Side-chain swaps in a minibinder against a phage protein

The target was a phage protein with this sequence: MINMHVDLNIVDGDFVFNSSLSAGKLSAAKVIGQDVKHRIIESGLLVKLVKQRNVNGIAPVLTDLELEVEQDDRLKPGTILITYNSDKTLSIEAETKQYGIMKWAGA

The starting minibinder had this sequence: MKIKIDKKKLKKLKYEIKILLKEMKNNPKSKDIEKKKQEYKKLLREFNKELGKEIEKEFKTFSLKDPLKIFKEFRKEFKKNQRKMLQ

Co-folded model of the target and the binder:
Amino acid sequence: MINMHVDLNIVDGDFVFNSSLSAGKLSAAKVIGQDVKHRIIESGLLVKLVKQRNVNGIAPVLTDLELEVEQDDRLKPGTILITYNSDKTLSIEAETKQYGIMKWAGA
Amino acid sequence: MKIKIDKKKLKKLKYEIKILLKEMKNNPKSKDIEKKKQEYKKLLREFNKELGKEIEKEFKTFSLKDPLKIFKEFRKEFKKNQRKMLQ
């Protein structure tokens, strides 16, 4: 029910990596992407985000979301960029410590 | 139309965040690392709050399209500079 009320591009999307990775490294990198996806979904912050009506309301929620993702120590702190688009989709990118930059390829 | 955001407070916050991130990268086992992490979080929240305020001052419309675009562009440049510093 709640997922049907949150019209974001997160549920069916995946992260893609900007580096050519061997099969073993790609498998490990995908674990990071999936863990970040799950952390974002489970945070409850997406429901809060879609309720905001202006930038003043959106800014603190996006900040909390980025800081939530930064808890993953496989990511470089300060490199998480989460932006909220006017069509209510997210753009997400982050730099991993070992596997380059990952970017959200939504469904 | 075209919005320029040139506020001394935002520049100061960007600089302070940069310093804390560099200190935490260079000394991750420092005994005050948790204090630095909490200060970093505080400054990042303040930076985005102040940026949002400056953007809202410039817009007189009910549409989120233009304010969100400017917010995105400014934060994208901010993070690009941090990524470059942290490489």

All structures and binding effects described here were predicted from computer-built interfaces, and none was measured.

Carrying Pro67→Lys, the binder was predicted to bind far more weakly than the starting design. The proline, early in helix 3, only grazed target Val55, and the variant had no reliable placement on the target. So slight a contact hardly explains the loss; the proline may instead have been shaping the local backbone.

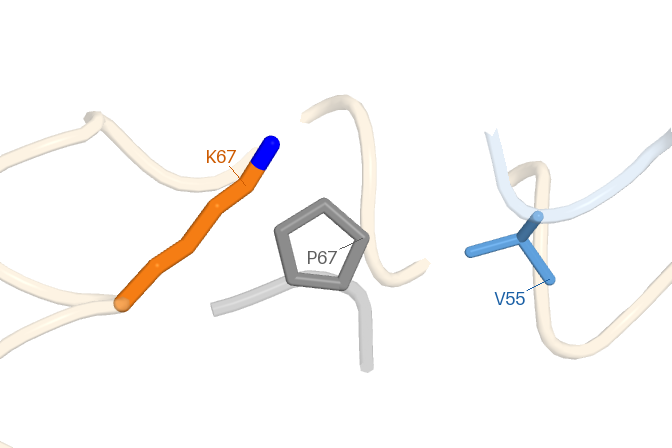
Pro67→Lys near target Val55, overlaid on the earlier pose, with the old side chain gray, the new one orange and the target blue. Dashes in these pictures mark polar contacts in a single prediction; some don't hold up in repeat predictions, and the text doesn't count them.

Incorporating Arg45→Tyr and Pro67→Gln sharply reduced predicted affinity and left the binding mode uncertain. Arg45, on helix 2, had lain against target Thr63 and Leu67 and formed a salt bridge with target Asp64, which neutral tyrosine cannot do. The proline beside target Val55 went too, so neither swap could be blamed alone.

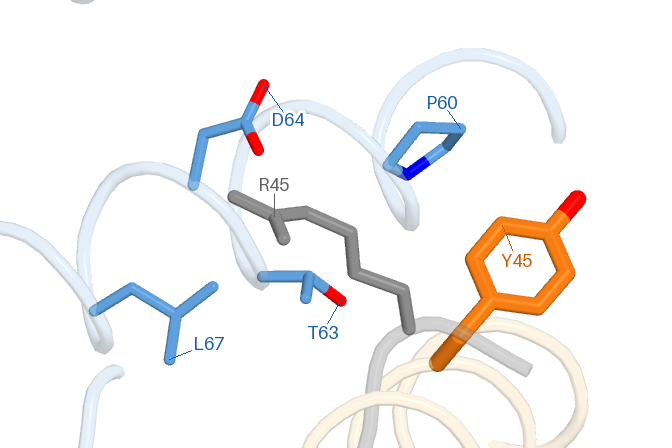
Arg45→Tyr with target Pro60, Thr63, Asp64 and Leu67.

Modelled binding with Leu64→Phe worsened. The helix 3 leucine had nestled against target Arg53, Asn54 and Ile58, whereas phenylalanine found no lasting partner, suggesting that the ring fitted poorly. Binder Asp66 gained a hydrogen bond to target Ser86 and binder Pro67 settled against target Val55, but binder Gln82 lost its bond to the target's Gly78 backbone.

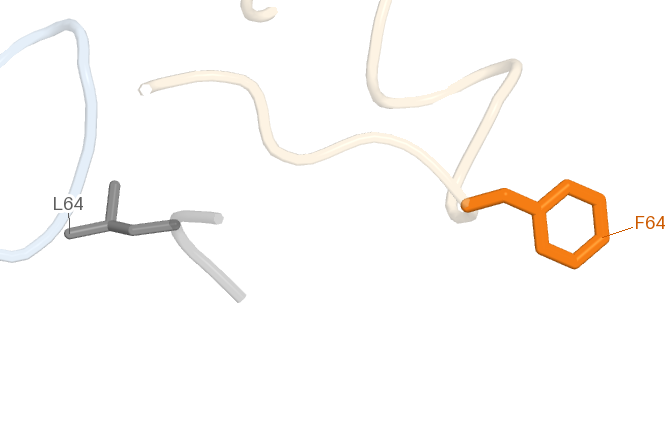
Leu64→Phe with the old binder overlaid on the new pose and no target residue near enough to draw.

Predicted affinity for the Glu56→Ala variant stayed about the same. The helix 2 glutamate had rested on target Asn54, Val55 and Asn56 and hydrogen-bonded to the Val55 backbone. Alanine only brushed that stretch, but binder Ile55 now leaned on target Val55, perhaps compensating. The swap was not kept.

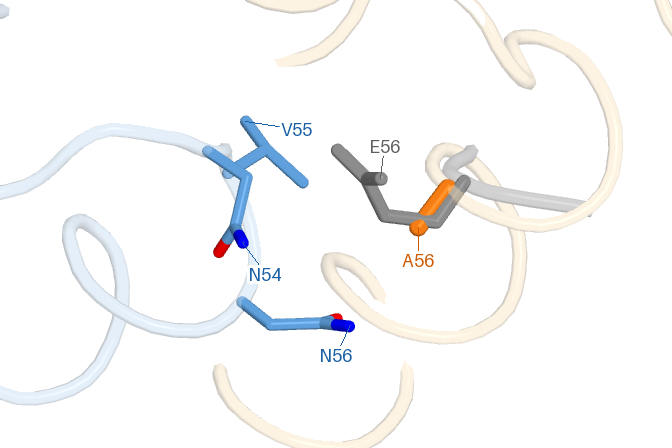
Glu56→Ala with target Asn54, Val55 and Asn56.

Phe71→Val seemed to diminish computed affinity severely. From helix 3, the ring had covered target Val55 and Ala59, and without it no convincing complex emerged. Valine is probably too short to span that hydrophobic patch, and its branching is also less comfortable in a helix.

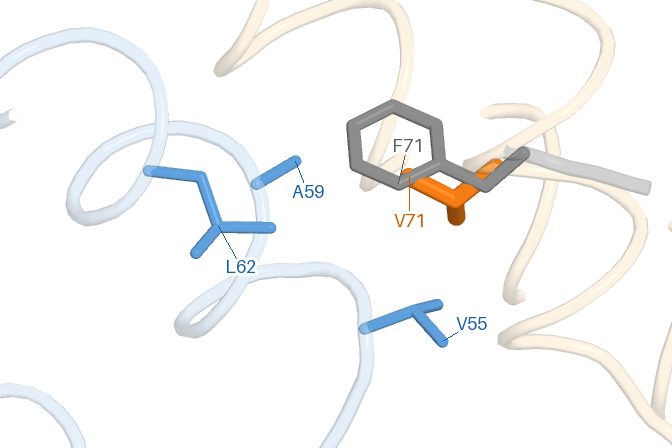
Phe71→Val with target Val55, Ala59 and Leu62.

In the model, Arg83→Asn rendered the binder much less sticky toward the target. Late in helix 3, the arginine had lain on target Thr79, hydrogen-bonded to its backbone and formed salt bridges with target Glu93 and Glu95. Asparagine merely skimmed the target's Pro77–Thr79 loop, presumably lacking the reach and charge. Binder Leu21 also slipped off that loop, and binder Lys72 lost its hydrogen bond to target Asn85.

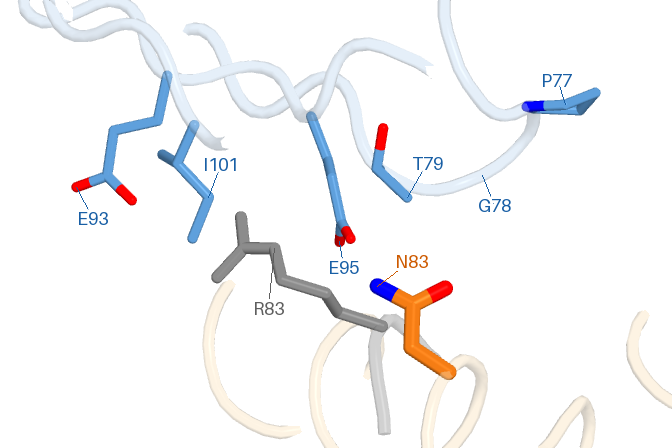
Arg83→Asn with target Pro77, Gly78, Thr79, Glu93 and Glu95.

Carrying Lys25→Tyr and Tyr40→Arg, the binder improved in predicted binding over the still unchanged starting design. On helix 1, Lys25 had made no lasting contact, while tyrosine lay against target Pro77 and hydrogen-bonded to its backbone. On helix 2, Arg40 turned a neutral hydrogen bond with target Glu70 into a salt bridge, although binder Leu44 eased away from target Thr63 and Leu67. The ring against proline, the charge pairing or both could have supplied the gain. This variant became the working design.

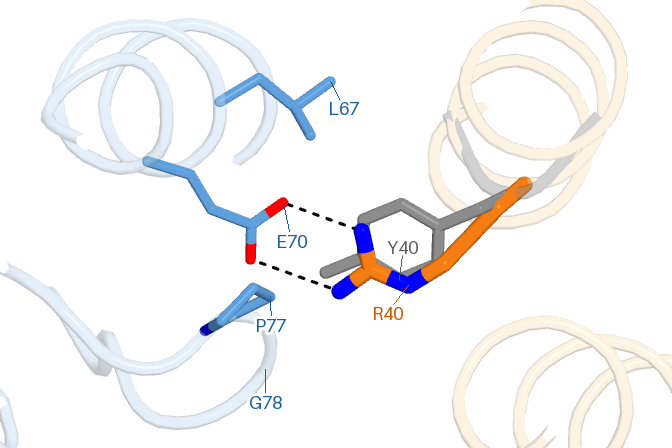
Tyr40→Arg with target Leu67, Glu70, Pro77 and Gly78.

Incorporating Pro67→Lys into this working design greatly reduced predicted affinity. Again a glancing contact with target Val55 gave way to an unresolved binding mode, so the new residues on helices 1 and 2 apparently could not make up for the proline.

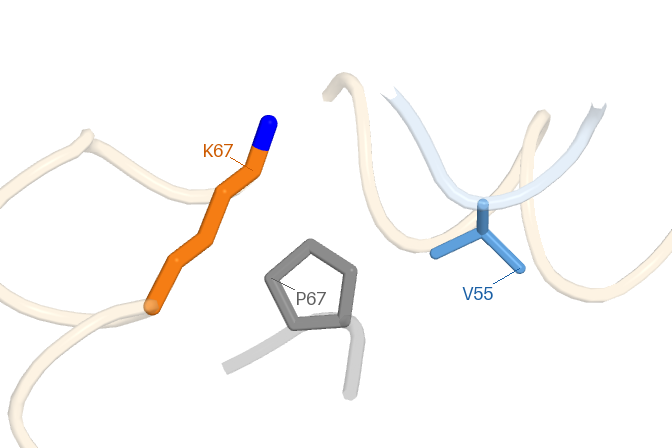
Pro67→Lys beside target Val55, with the variant overlaid on the earlier pose.

Computed binding with Arg75→Gln worsened markedly. This helix 3 arginine had paired with target Glu66, rested on target Leu81 and hydrogen-bonded to the target's Ile82 backbone, tying a helix to a strand. Glutamine, shorter and uncharged, scarcely reached any of them, which likely explains the drop. Binder Leu64 and Lys76 lost packing as well.

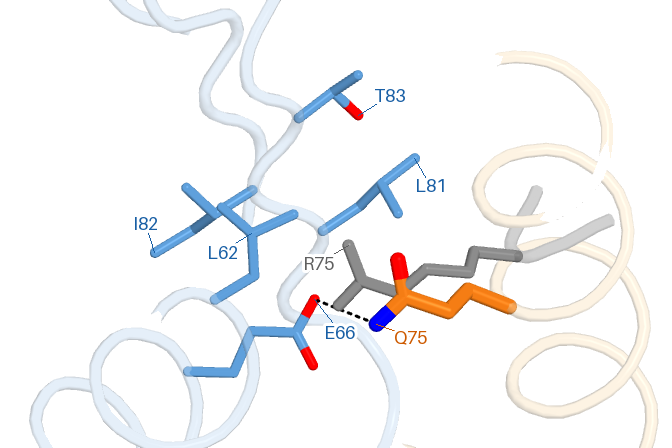
Arg75→Gln with target Leu62, Glu66, Leu81, Ile82 and Thr83.

Predicted affinity for the Lys72→Leu variant went down. The helix 3 lysine had lain along target Thr83, whereas leucine leaned on target Tyr84. Binder Glu56 and Leu64 both lost their packing against target Asn54, and Leu64 also left target Ile58, so the new contact may have unseated the binder there.

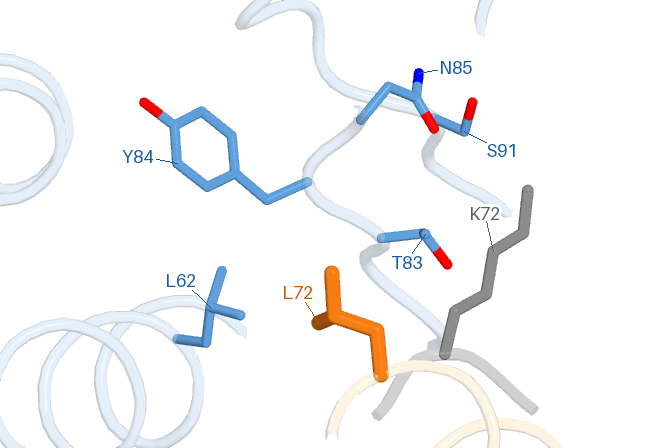
Lys72→Leu with target Thr83, Tyr84 and Asn85.

Together, Leu64→Phe and Lys76→Phe on helix 3 seemed to diminish modelled affinity drastically, leaving no trustworthy pose. Binder Leu64 had sat against target Arg53, Asn54 and Ile58, and binder Lys76 against target Leu81. The first swap had already hurt alone in the starting design; the second ring may have added crowding, but was never isolated.

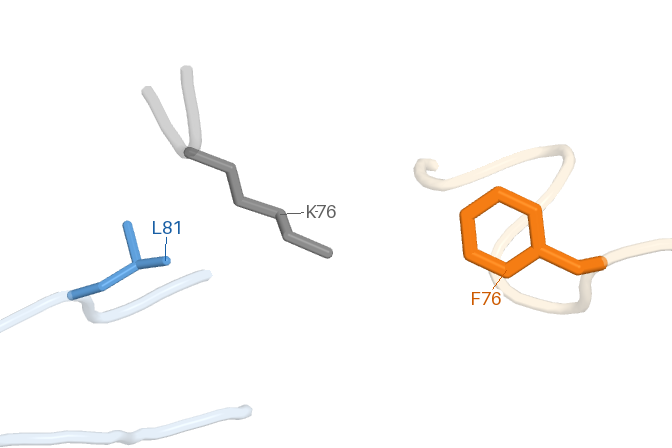
Binder Lys76→Phe beside target Leu81, overlaid on the earlier pose.

Arg45→Asn rendered the binder less sticky in the prediction. The arginine had rested on target Thr63 and paired with target Asp64, and asparagine only brushed them. A long, positive side chain appears to suit this spot beside an acid. Binder Phe71 also lost its packing against target Leu62.

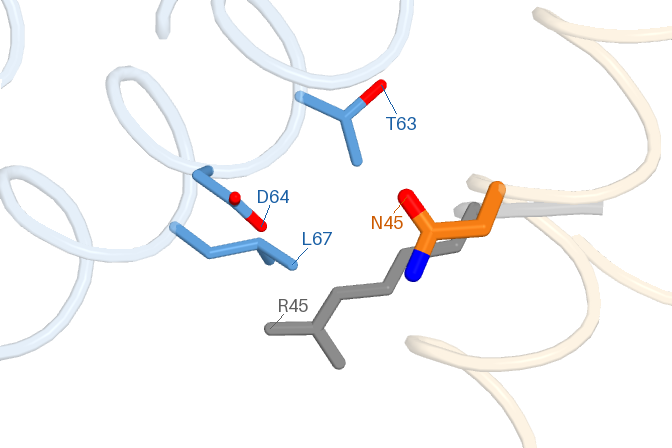
Arg45→Asn with target Thr63, Asp64 and Leu67.

Carrying Leu44→Met, the binder was impaired in predicted binding relative to the working design. The helix 2 leucine had only grazed target Thr63 and Leu67, and methionine did likewise with target Thr63 and Glu66. These faint contacts explain little, though binder Phe71 again came away from target Leu62.

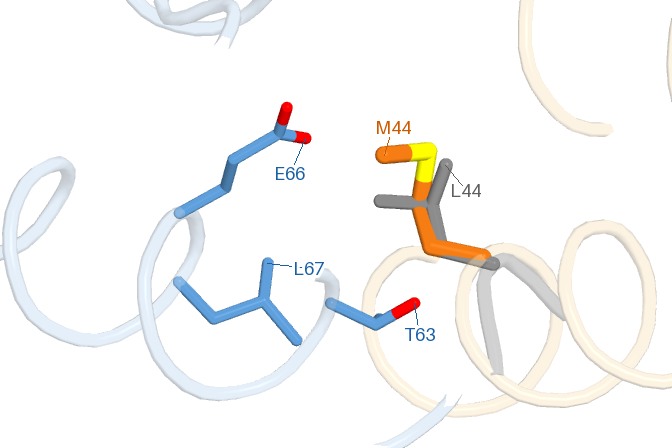
Leu44→Met with target Thr63, Glu66 and Leu67.

Incorporating Leu21→Ile and Tyr25→Leu cut expected affinity steeply. Leu21 had covered target Pro77 and Gly78, and Tyr25 had both packed against and hydrogen-bonded to Pro77. Neither replacement held the target, and binder Gln82 lost its bond to the Gly78 backbone. Both new residues are hydrophobic, so helix 1 probably needed shape and reach as well to grip this loop.

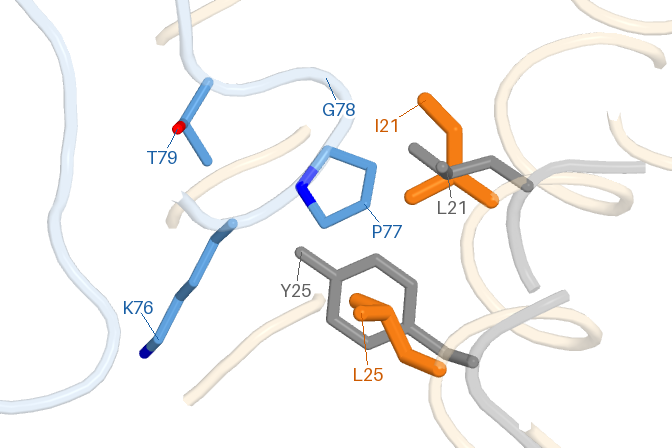
Leu21→Ile and Tyr25→Leu with target Lys76, Pro77, Gly78 and Thr79.

Modelled binding with Lys53→Met and Lys65→Gly worsened greatly, and the complex became ill defined. Lys53, on helix 2, had bonded to target Asn56 through its backbone, which methionine could also do, and Lys65 had merely skimmed target Ser86. Those contacts do not account for the result. Glycine may have loosened helix 3, but the swaps were not separated.

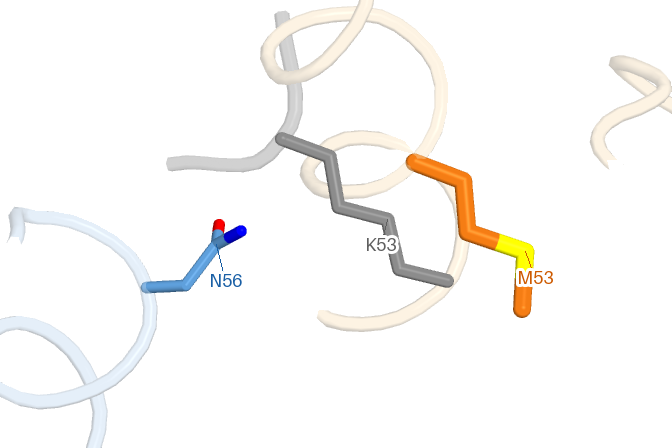
Lys53→Met beside target Asn56, overlaid on the earlier pose.

Predicted affinity for the variant with Leu21→Asn and Lys72→Thr fell a long way, and no dependable pose remained. One swap put a polar amide where leucine had covered target Pro77 and Gly78; the other shortened the side chain lying on target Thr83. Lost packing at either site could have been responsible.

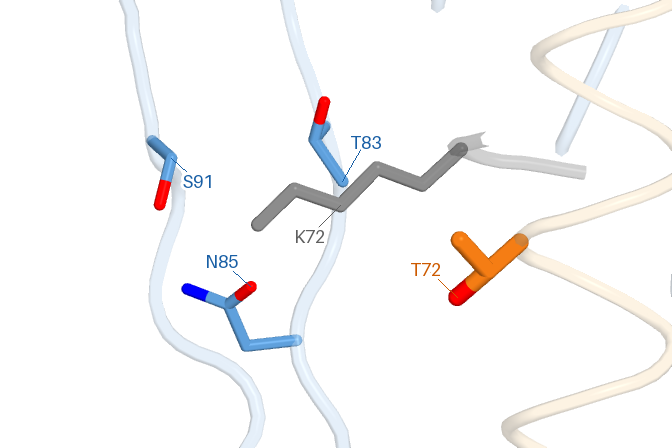
Lys72→Thr with target Thr83, Asn85 and Ser91.

Met85→Ala seemed to enhance computed affinity. Neither residue, near the end of helix 3, made lasting contact with the target, so the effect was presumably indirect. Neighbouring binder Leu86 now rested against target Lys76, while binder Tyr25 and Gln82 gave up their hydrogen bonds to the target's Pro77 and Gly78 backbone. Small, helix-friendly alanine may have let the helix end settle differently. The swap joined the working design.

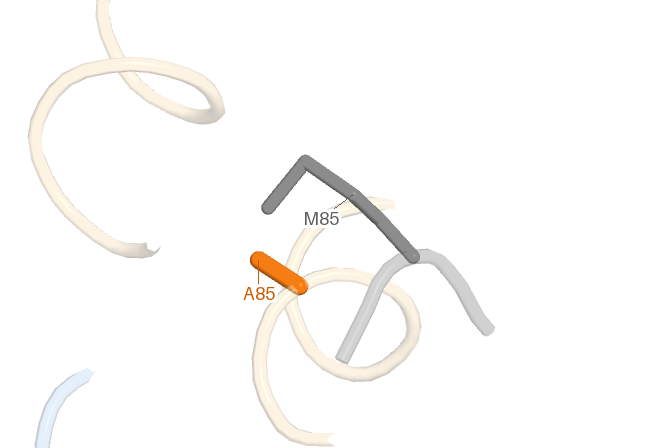
Met85→Ala, with no target residue near enough to draw.

On this background, Pro67→Lys rendered the modelled binder far less sticky. The proline still only brushed target Val55, and the lysine variant again could not be placed reliably, consistent with a structural role for the proline.

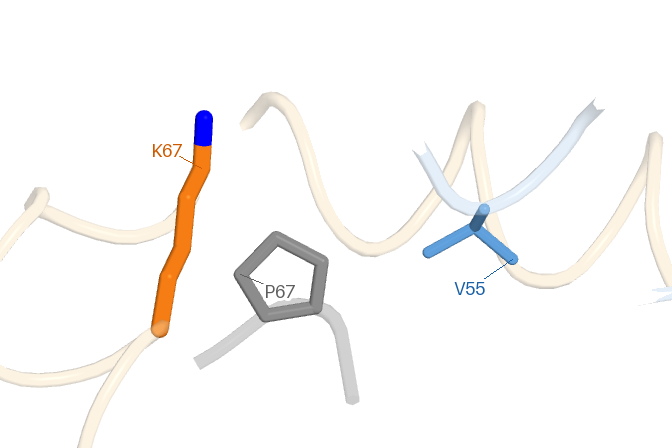
Pro67→Lys near target Val55, superimposed on the earlier pose.

Carrying Gly52→Val, the binder was severely impaired in predicted binding. The helix 2 glycine had just grazed target Val55 and Asn56, and valine pressed against both. Binder Pro67 gained packing on Val55, and binder Lys72 a hydrogen bond to target Asn85. However, binder Lys53 lost its backbone bond to target Asn56, and binder Glu56 lost its hold on target Asn54 and the Val55 backbone. The added bulk probably wedged apart a close polar fit.

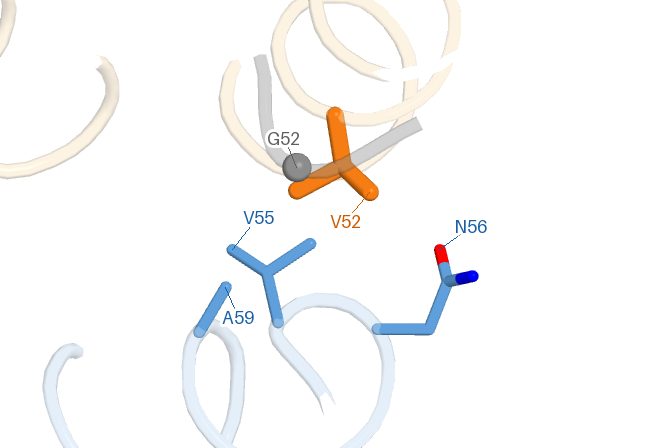
Gly52→Val with target Val55, Asn56 and Ala59.

The best design overall carried Lys25→Tyr, Tyr40→Arg and Met85→Ala, and was predicted to bind far better than the start, with a confidently modelled interface. Its sequence was: MKIKIDKKKLKKLKYEIKILLKEMYNNPKSKDIEKKKQERKKLLREFNKELGKEIEKEFKTFSLKDPLKIFKEFRKEFKKNQRKALQ

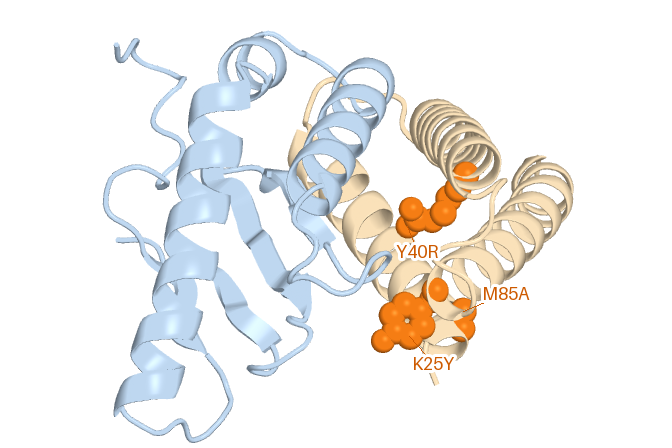
The final complex, with the target pale blue, the binder pale orange and the side chains changed from the start as orange spheres.

The predictions favored a binder that laid helix 3 across the target, with leucine at 64 and an aromatic ring at 71 on the patch formed by target Val55, Ile58, Ala59 and Leu62. Further along they favored long, positive side chains: Lys72 on target Thr83, Arg75 bridging target Glu66 and the Ile82 backbone, and Arg83 on target Thr79, although its salt bridges did not persist in the best design. Binder Leu68 and Lys79 also lined this face but were never swapped.

On helix 2 the predictions favored arginines at 40 and 45, facing target Glu70 and Asp64, and on helix 1 Leu21 and Tyr25 over target Pro77, though the gains at 25 and 40 were seen only together. Alanine was preferred to methionine at binder position 85 and tolerated at 56. They disfavored replacing the binder's Pro67, adding bulk at Gly52 or Leu64, putting methionine at 44, and shortening Phe71 or the arginines at 45, 75 and 83.